# Fitting a minibinder to an anti-sigma factor

A phenylalanine stood out on the helical surface of the target, anti-RNA polymerase sigma 70 factor, offering a broad aromatic ring for a binder's nonpolar side chains to cover.

Target sequence: MLRNIEKVKAEWGGTLNVIDGWLANRQQLVVLYCKLVGTSTEQQKKQELPSQKEITNFCQTLLDYTSTGHFGIYEQIILQCKLDGEQNLKIAQELYSRITTTTDTALNFNDKYAENATEIALLDFDDDLSELGQKMEERFEREDQLLEVLMLHNTLV

Starting minibinder, 78 residues: SFLEVAEEIVDILDDMVGGDPELRESQIREIFRYLEEDPQGFLDLLEDVQERHPGLPRPYAIISAMLRYMVRKRAAAQ

In silico complex, binder last:
């Protein structure tokens, strides 16, 4: 894996830089998610929720991460699989399809919470945040598998 | 019109799609080919997002519409 990545970086430098930046954005998204969950420990004692500023920042990061994945990463992997024949293409398309099913959850969360969430919407916040976390974990796992398809493609020469 | 939005879409994609210039150009061209399959459908999604979220900055409204368009098109391709 690490040896193959260095070969891919030599041949694909700019693309791997985008992937590195995107994965750094994933780590920031996870940190913001944990902050929303973690700050609720003190706010649960007071029956308070995270600030709208915190929620909006998370939602914007979520939208940036998911869109970069779809438009900057997955489509490029699919394109490469098409150029090299169909054996890995079917696998990559299935992974992309499964990733796409989690996008609705992210969009619905953004719709509900990104701007001036109502007091009524905030009653569901902890449950909606938990569901989103579960879906994003599923997404990350599939994204990692999709990146493995790219790495396998570039190791067979 | 779609042409009026197209420059904004290119700017957004330039920030997302990096890497080698040839791969970047090819990927942006593929995304536009995809959007151009139903440009009015995309514009309708963008209008819907803006109506439901009038305070949302326009670049984020465009991104949201692009994601919704992509989800719809991939579901139809199944």
């Amino acid at each position: 894996m690490l040896r193959n990545i260095e070969k891919v970086k030599a041949e694909w430098g700019g693309t791997l830089n985008v992937i590195d930046g995107w994965l750094a954005n994933r780590q920031q998204l996870v940190v913001l998610y944990c902050k929303l969950v973690g700050t609720s420990t003190e706010q649960q004692k007071k029956q308070e929720l995270p600030s709208q500023k915190e929620i909006t920042n998370f939602c914007q990061t979520l939208l940036d991460y998911t869109s970069t994945g779809h438009f900057g990463i997955y489509e490029q992997i699919i394109l490469q699989c098409k150029l090299d024949g169909e054996q890995n293409l079917k696998i990559a398309q299935e992974l992309y399809s499964r990733i796409t099913t989690t996008t609705d959850t992210a969009l619905n969360f953004n719709d509900k919470y990104a701007e001036n969430a109502t007091e009524i919407a905030l009653l569901d916040f902890d449950d909606d945040l938990s569901e989103l976390g579960q879906k994003m974990e599923e997404r990350f796992e599939r994204e990692d598998q999709l990146l493995e398809v790219l790495m396998l493609h570039n190791t067979l020469v | 019109s779609f042409l009026e939005v197209a420059e904004e879409i290119v700017d957004i994609l330039d920030d997302m799609v990096g890497g080698d210039p040839e791969l970047r150009e090819s990927q942006i061209r593929e995304i536009f080919r995809y959007l151009e399959e139903d440009p009015q459908g995309f514009l309708d999604l963008l209008e819907d997002v803006q109506e439901r979220h009038p305070g949302l900055p326009r670049p984020y409204a465009i991104i949201s519409a692009m994601l919704r368009y992509m989800v719809r098109k991939r579901a139809a391709a199944q």

All structures and outcomes were computed rather than measured, with each effect judged by comparing predicted interfaces.

That phenylalanine, target F71, was initially surrounded by binder L13, M16, I31, M66, L67 and M70. The binder's fourth helix also lay across target L63, L107, T100 and Y96, while binder R52 and R68 formed salt bridges with target D111. Each mutant was made from the running best, beginning with this design.

## 1. M66->I

Binder M66, in helix 4, rested against target F71. With isoleucine in its place, the mutant ranked far worse than the starting design and was set aside. No reliable bound arrangement was predicted. Isoleucine is also hydrophobic, but it is shorter and branched, so the position may have depended on methionine's reach and flexibility.

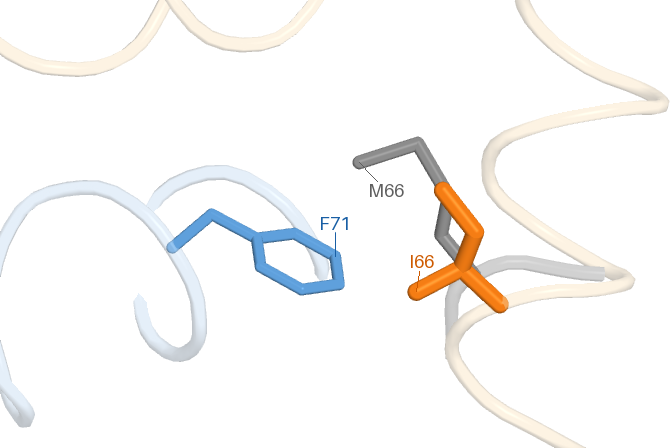
M66->I beside target F71, with the old side chain in gray, the new one in orange and the target in blue. In every panel, a dashed line is a polar contact in that particular model; a bond that most other predictions lack is treated as absent in the text.

## 2. L23->S and R74->Y

Binder L23 in helix 2 grazed target Q76 and Q80, while R74 in helix 4 lay against target Y96. The double mutant ranked about level with the running best and was not kept. Serine still brushed Q76, and tyrosine met target S97 and T100, hydrogen-bonding to S97. One set of peripheral contacts seemed to have replaced another of similar value.

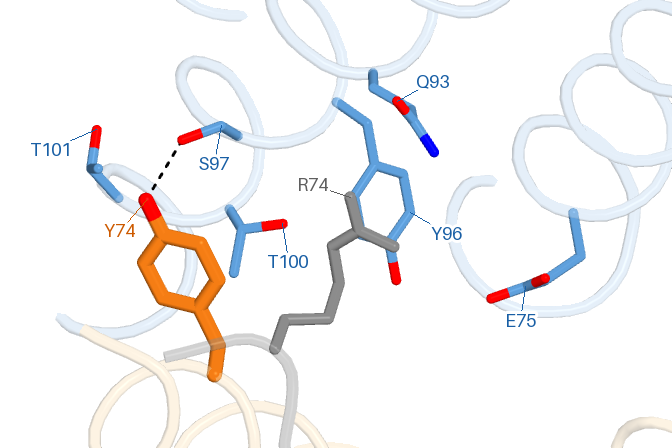
R74->Y with target Y96, S97 and T100.

## 3. M66->L and V71->A

Both mutations fell in helix 4, where binder M66 touched target F71 and binder V71 covered target T100 and T103. This mutant underperformed badly in silico, leaving the running best unchanged. It could not be placed on the target with confidence. Leucine's branching or alanine's small size could each have spoiled the packing, and their effects could not be separated.

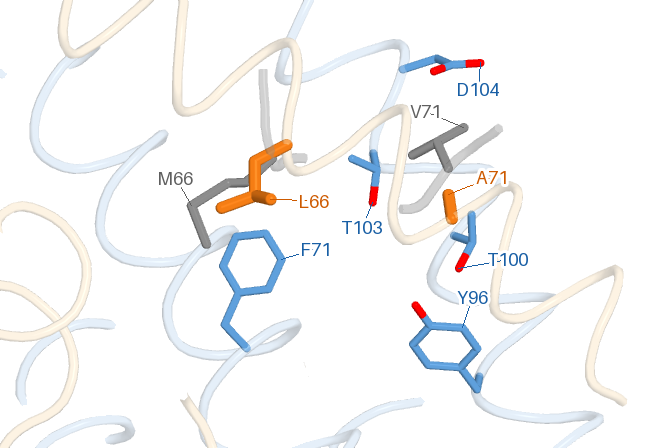
V71->A and M66->L with target F71, T100 and T103.

## 4. R52->K and H53->K

Target D111 made a salt bridge with binder R52 in helix 3 and a hydrogen bond with H53 in the following loop. Changing both to lysine left the ranking essentially unchanged, and the pair was not retained. K52 had no steady partner, but K53 formed a salt bridge with D111 and hydrogen-bonded to target N110. The relocated charge pair probably compensated for the lost one.

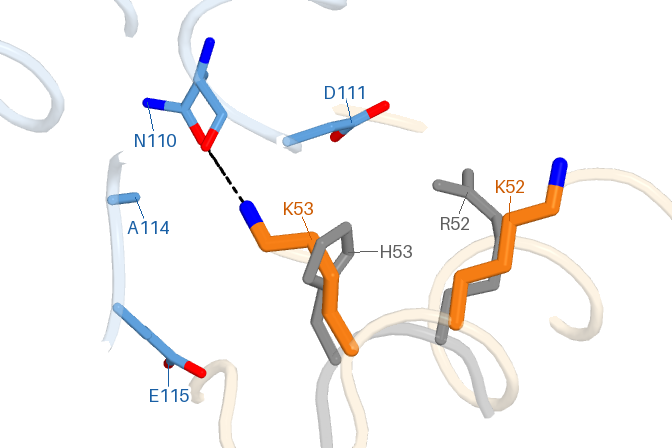
H53->K and R52->K with target N110, D111 and E115.

## 5. R74->M

Methionine replaced binder R74, removing a positive charge from the side chain that leaned on target Y96. The mutant performed much like the running best, which stayed in place. M74 spread over target Y96, S97 and T100, suggesting that wider coverage of this patch was not enough in itself.

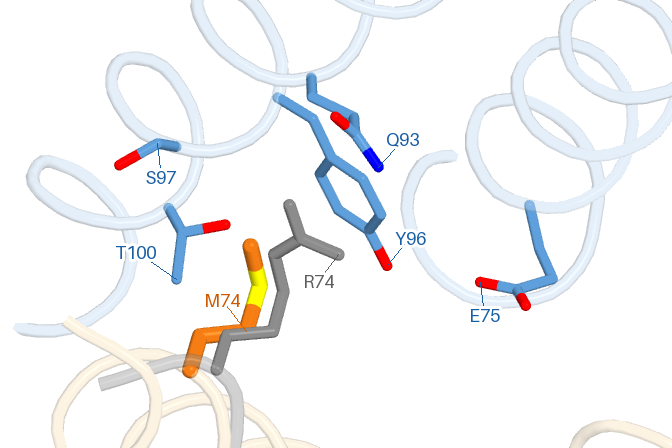
R74->M with target Y96, S97 and T100.

## 6. D20->N and L67->K

Binder D20, in a loop, had no lasting target contact, whereas L67 in helix 4 sat among target L63, S67, H70, F71 and L107. The mutant ranked far worse and was discarded. The prediction yielded no dependable complex. Lysine was the likelier cause, since burying a charge among largely nonpolar neighbors is costly, although it was not tested alone.

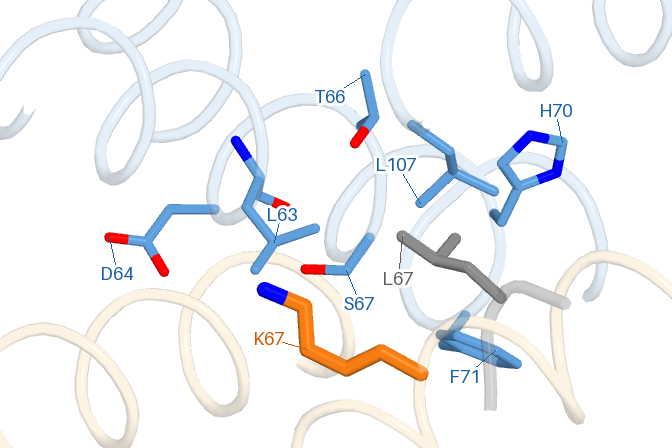
L67->K, laid onto the earlier design's pose, among target L63, S67, H70, F71 and L107.

## 7. Q27->L and R74->Y

In helix 2, binder Q27 hydrogen-bonded to the backbone of target F71 and touched target Q76; binder R74 contacted target Y96. Little changed in the ranking, and neither mutation was carried forward. Leucine kept the Q76 contact without the hydrogen bond, and tyrosine stayed against Y96. The hydrogen bond therefore appeared dispensable, at least in this combination.

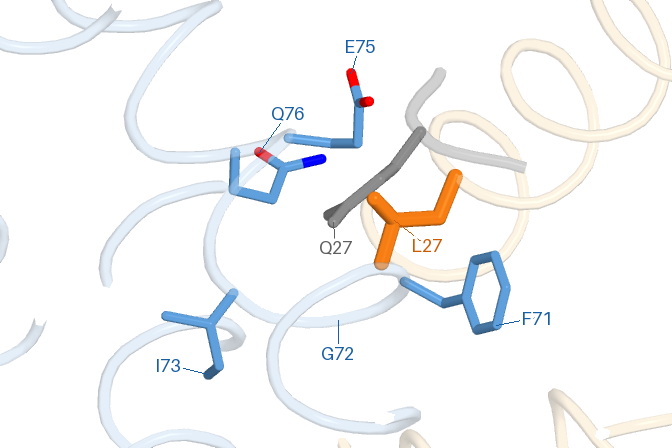
Q27->L with target F71, G72 and Q76.

## 8. R74->E

This mutation reversed the charge of binder R74, the helix 4 residue beside target Y96. The mutant outperformed the starting design in silico and became the running best. Glutamate lay against both Y96 and target T100. Methionine had reached those residues without benefit, so the contacts alone did not explain the gain. The negative charge may have mattered, although E74 formed no salt bridge with the target.

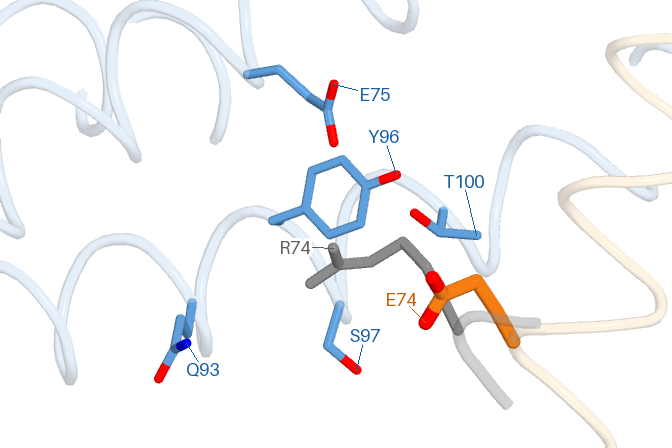
R74->E with target Y96, S97 and T100.

## 9. L56->G

Binder L56, in the loop before helix 4, used its backbone to hydrogen-bond to target E115. Glycine there ranked far worse than the running best and was rejected. The binder's placement became uncertain. Glycine can make the same backbone bond, so the leucine side chain probably helped hold the loop in a suitable shape.

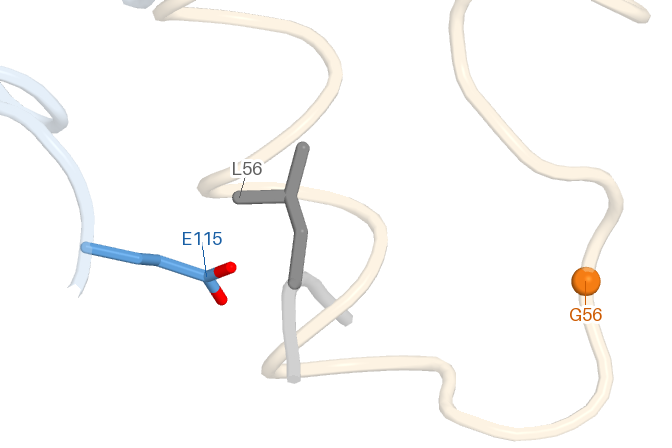
L56->G, laid onto the earlier design's pose, near target E115.

## 10. R52->K and H53->Y

In the running best, binder R52 paired with the charge of target D111, and binder H53 rested against the same aspartate. The mutant underperformed by a wide margin in silico and was dropped. Tyrosine hydrogen-bonded to the side chain and backbone of D111, while K52 only skimmed target E115. Unlike mutant 4, this one offered no replacement for the lost salt bridge, which may explain the difference.

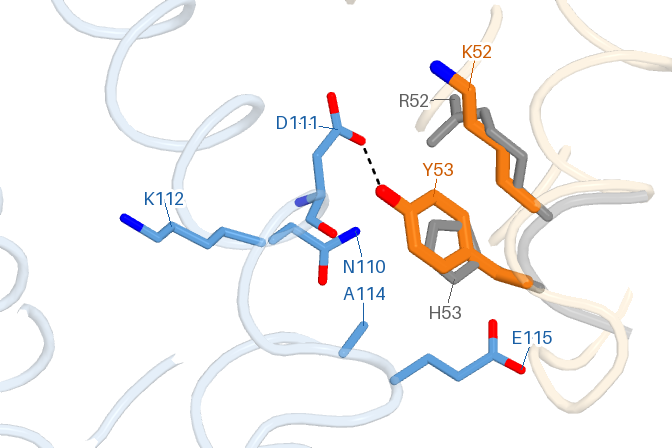
H53->Y and R52->K with target N110, D111 and E115.

## 11. G18->L and L67->V

Binder G18, in a loop, lightly touched target V18. Binder L67 reached target L63, S67, H70, F71, T103 and L107. Together the mutations ranked far worse, and the running best stood. L18 made no closer contact than glycine, and V67 retained only S67 and L107. Valine was probably too short to fill the site, though losing a flexible loop glycine could also have contributed.

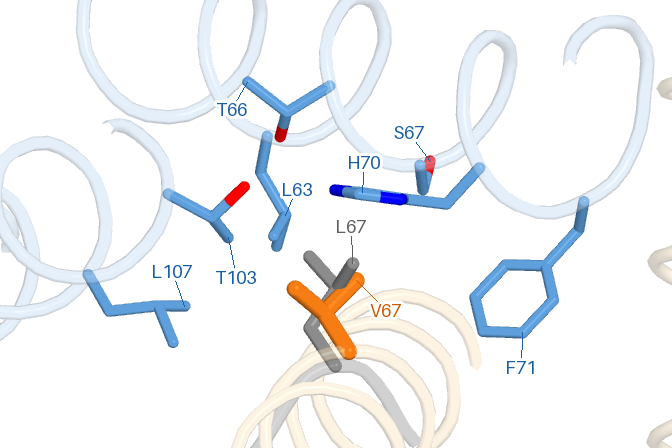
L67->V among target L63, S67, H70, F71, T103 and L107.

## 12. M66->F

An aromatic ring replaced binder M66 next to target F71. The result ranked far below the running best and was not kept. No trustworthy complex emerged. Taken with the isoleucine mutant, this suggested that the position needed a slender, adaptable side chain, and that hydrophobicity alone was insufficient.

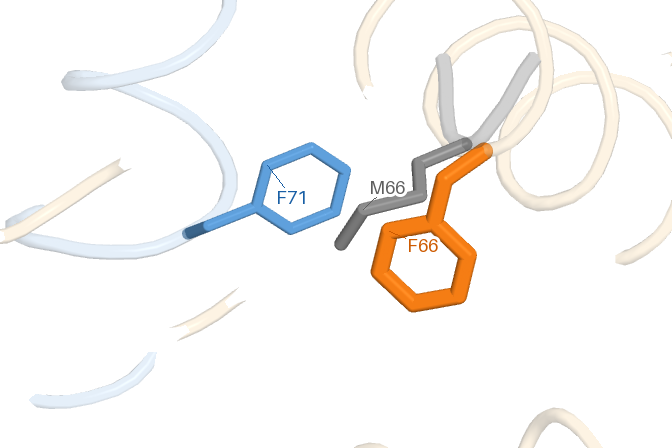
M66->F beside target F71.

## 13. V17->F and H53->N

These mutations lay in separate binder loops: V17 grazed target V18, F71, G72 and Q76, and H53 lay against target D111. The mutant ranked better, so both joined E74 in the running best. F17 settled against F71 and G72, while N53 made only glancing contacts with target N110, D111 and E115. Fuller packing around F71 was a plausible reason, but neither mutation was isolated.

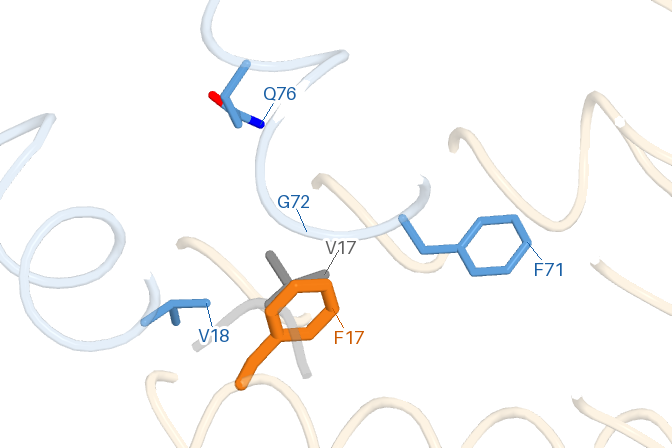
V17->F with target V18, F71, G72 and Q76.

## 14. Y60->Q and R68->V

In helix 4, binder Y60 covered target Q60, L63 and D64 and hydrogen-bonded to D64. Binder R68 lay along target L107, hydrogen-bonded to its backbone and formed a salt bridge with target D111. The mutant underperformed severely in silico and was set aside. The new glutamine kept only L63, and valine scarcely reached L107. Both old residues had combined packing with polar bonds, so either loss could have been costly.

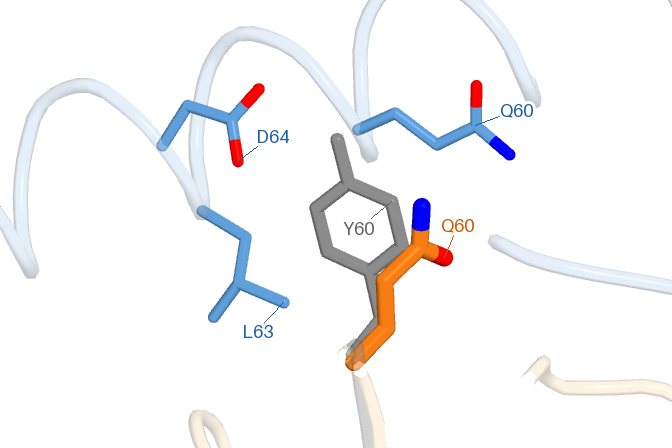
Binder Y60->Q with target Q60, L63 and D64.

## 15. M66->L and E74->L

Leucine replaced both binder M66, against target F71, and binder E74, against target Y96 and T100. The pair ranked far worse and was not adopted. L66 still touched F71, while L74 kept only Y96. Every mutant lacking M66 had fared poorly, but this one also removed the favorable glutamate, so both mutations may have played a part.

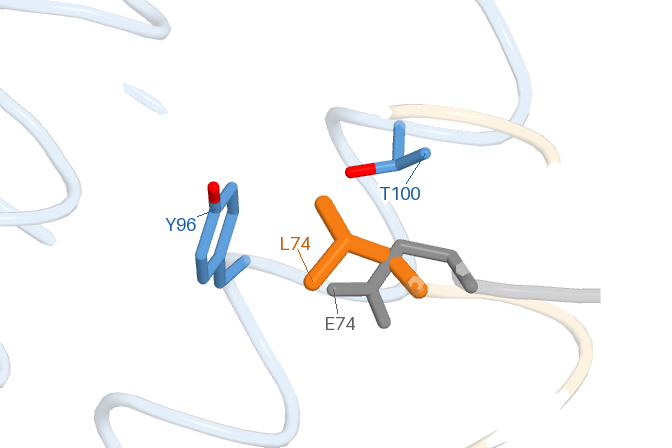
E74->L with target Y96 and T100.

## 16. D20->N

The binder's loop residue D20, which now brushed target G14, was changed to its neutral counterpart. The ranking held about steady, and D20 was retained. Asparagine sat more closely against G14 without evident benefit. This tolerance supported the inference that L67->K had caused the decline in mutant 6.

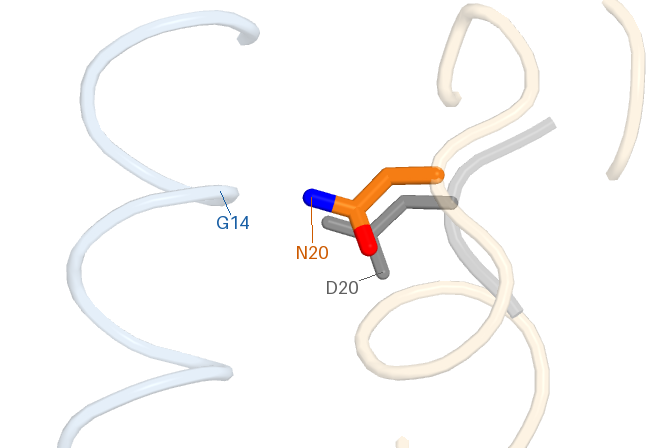
D20->N beside target G14.

## 17. M16->H and Y60->N

Binder M16 in helix 1 lay across target S67 and T68, and binder Y60 spanned target Q60, L63 and D64. The mutant ranked worse than the running best and was dropped. Histidine contacted D64 instead, and binder F17 took up S67 and T68. N60 touched L63 and hydrogen-bonded to target Q60 but lost D64. The polar replacements probably covered this helix less well, although their separate effects were unknown.

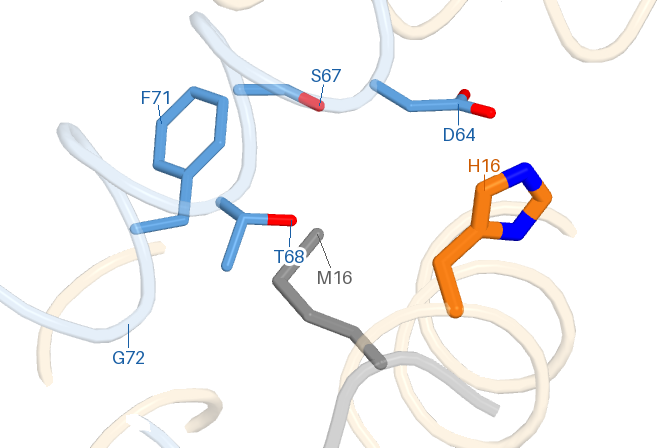
M16->H with target D64, S67 and T68.

## 18. F17->L and N53->L

In the binder's loops, F17 rested on target F71 and G72, while N53 only skirted target N110, D111 and E115. With leucine at both positions, the mutant outperformed the running best in silico and replaced it. L17 touched F71 and G72 only lightly, whereas L53 fitted against D111 and E115. Closer packing at position 53 may have outweighed looser packing at 17, but the paired mutations left that unproven.

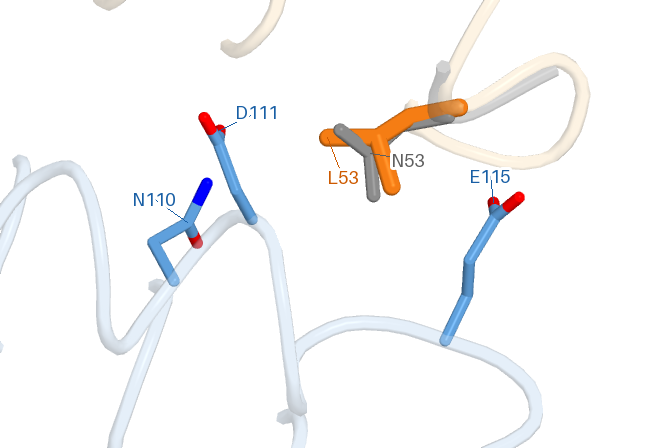
N53->L with target N110, D111 and E115.

## The overall best

Mutant 18 was the overall best and ranked far better than the starting design, from which it differed by V17->L, H53->L and R74->E.

Final sequence: SFLEVAEEIVDILDDMLGGDPELRESQIREIFRYLEEDPQGFLDLLEDVQERLPGLPRPYAIISAMLRYMVRKEAAAQ

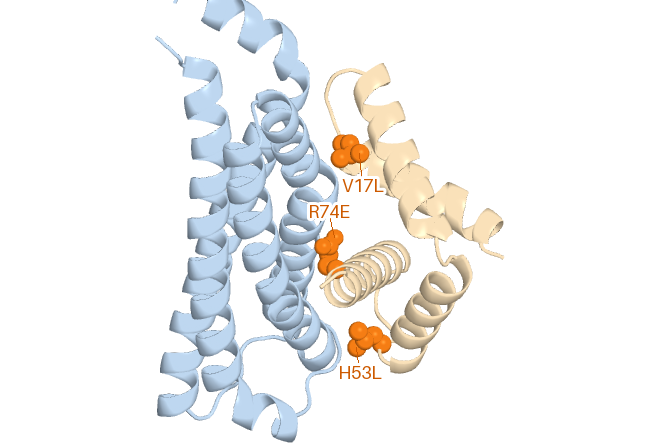
The final complex, with the target in pale blue, the binder in pale orange and the side chains from V17->L, H53->L and R74->E as orange spheres.

## What the target wanted from a binder

The predictions favored a nonpolar center around target F71, with flexible methionine at binder position 66 and leucine at 67 reaching toward target L107. Binder I31 also covered F71, and M16 covered target S67 and T68. Flanking this center, the preferred designs kept side chains that could both pack and make polar bonds: binder Y60 at target L63 and D64, and binder R68 at target L107 and D111.

Toward the edges, the predictions favored glutamate at binder position 74, leucines at 17 and 53 as a pair, and leucine at 56 in the loop facing target E115. A salt bridge to target D111 from binder position 52 or 53 also appeared worth keeping, while binder positions 20, 23 and 27 tolerated the mutations tried.

The clearest choices to avoid in the binder were isoleucine or phenylalanine at 66 and glycine at 56. On the evidence of double mutants, the predictions also disfavored a charged or shorter residue at 67, leucine at 66, histidine at 16, and smaller side chains at 60, 68 and 71.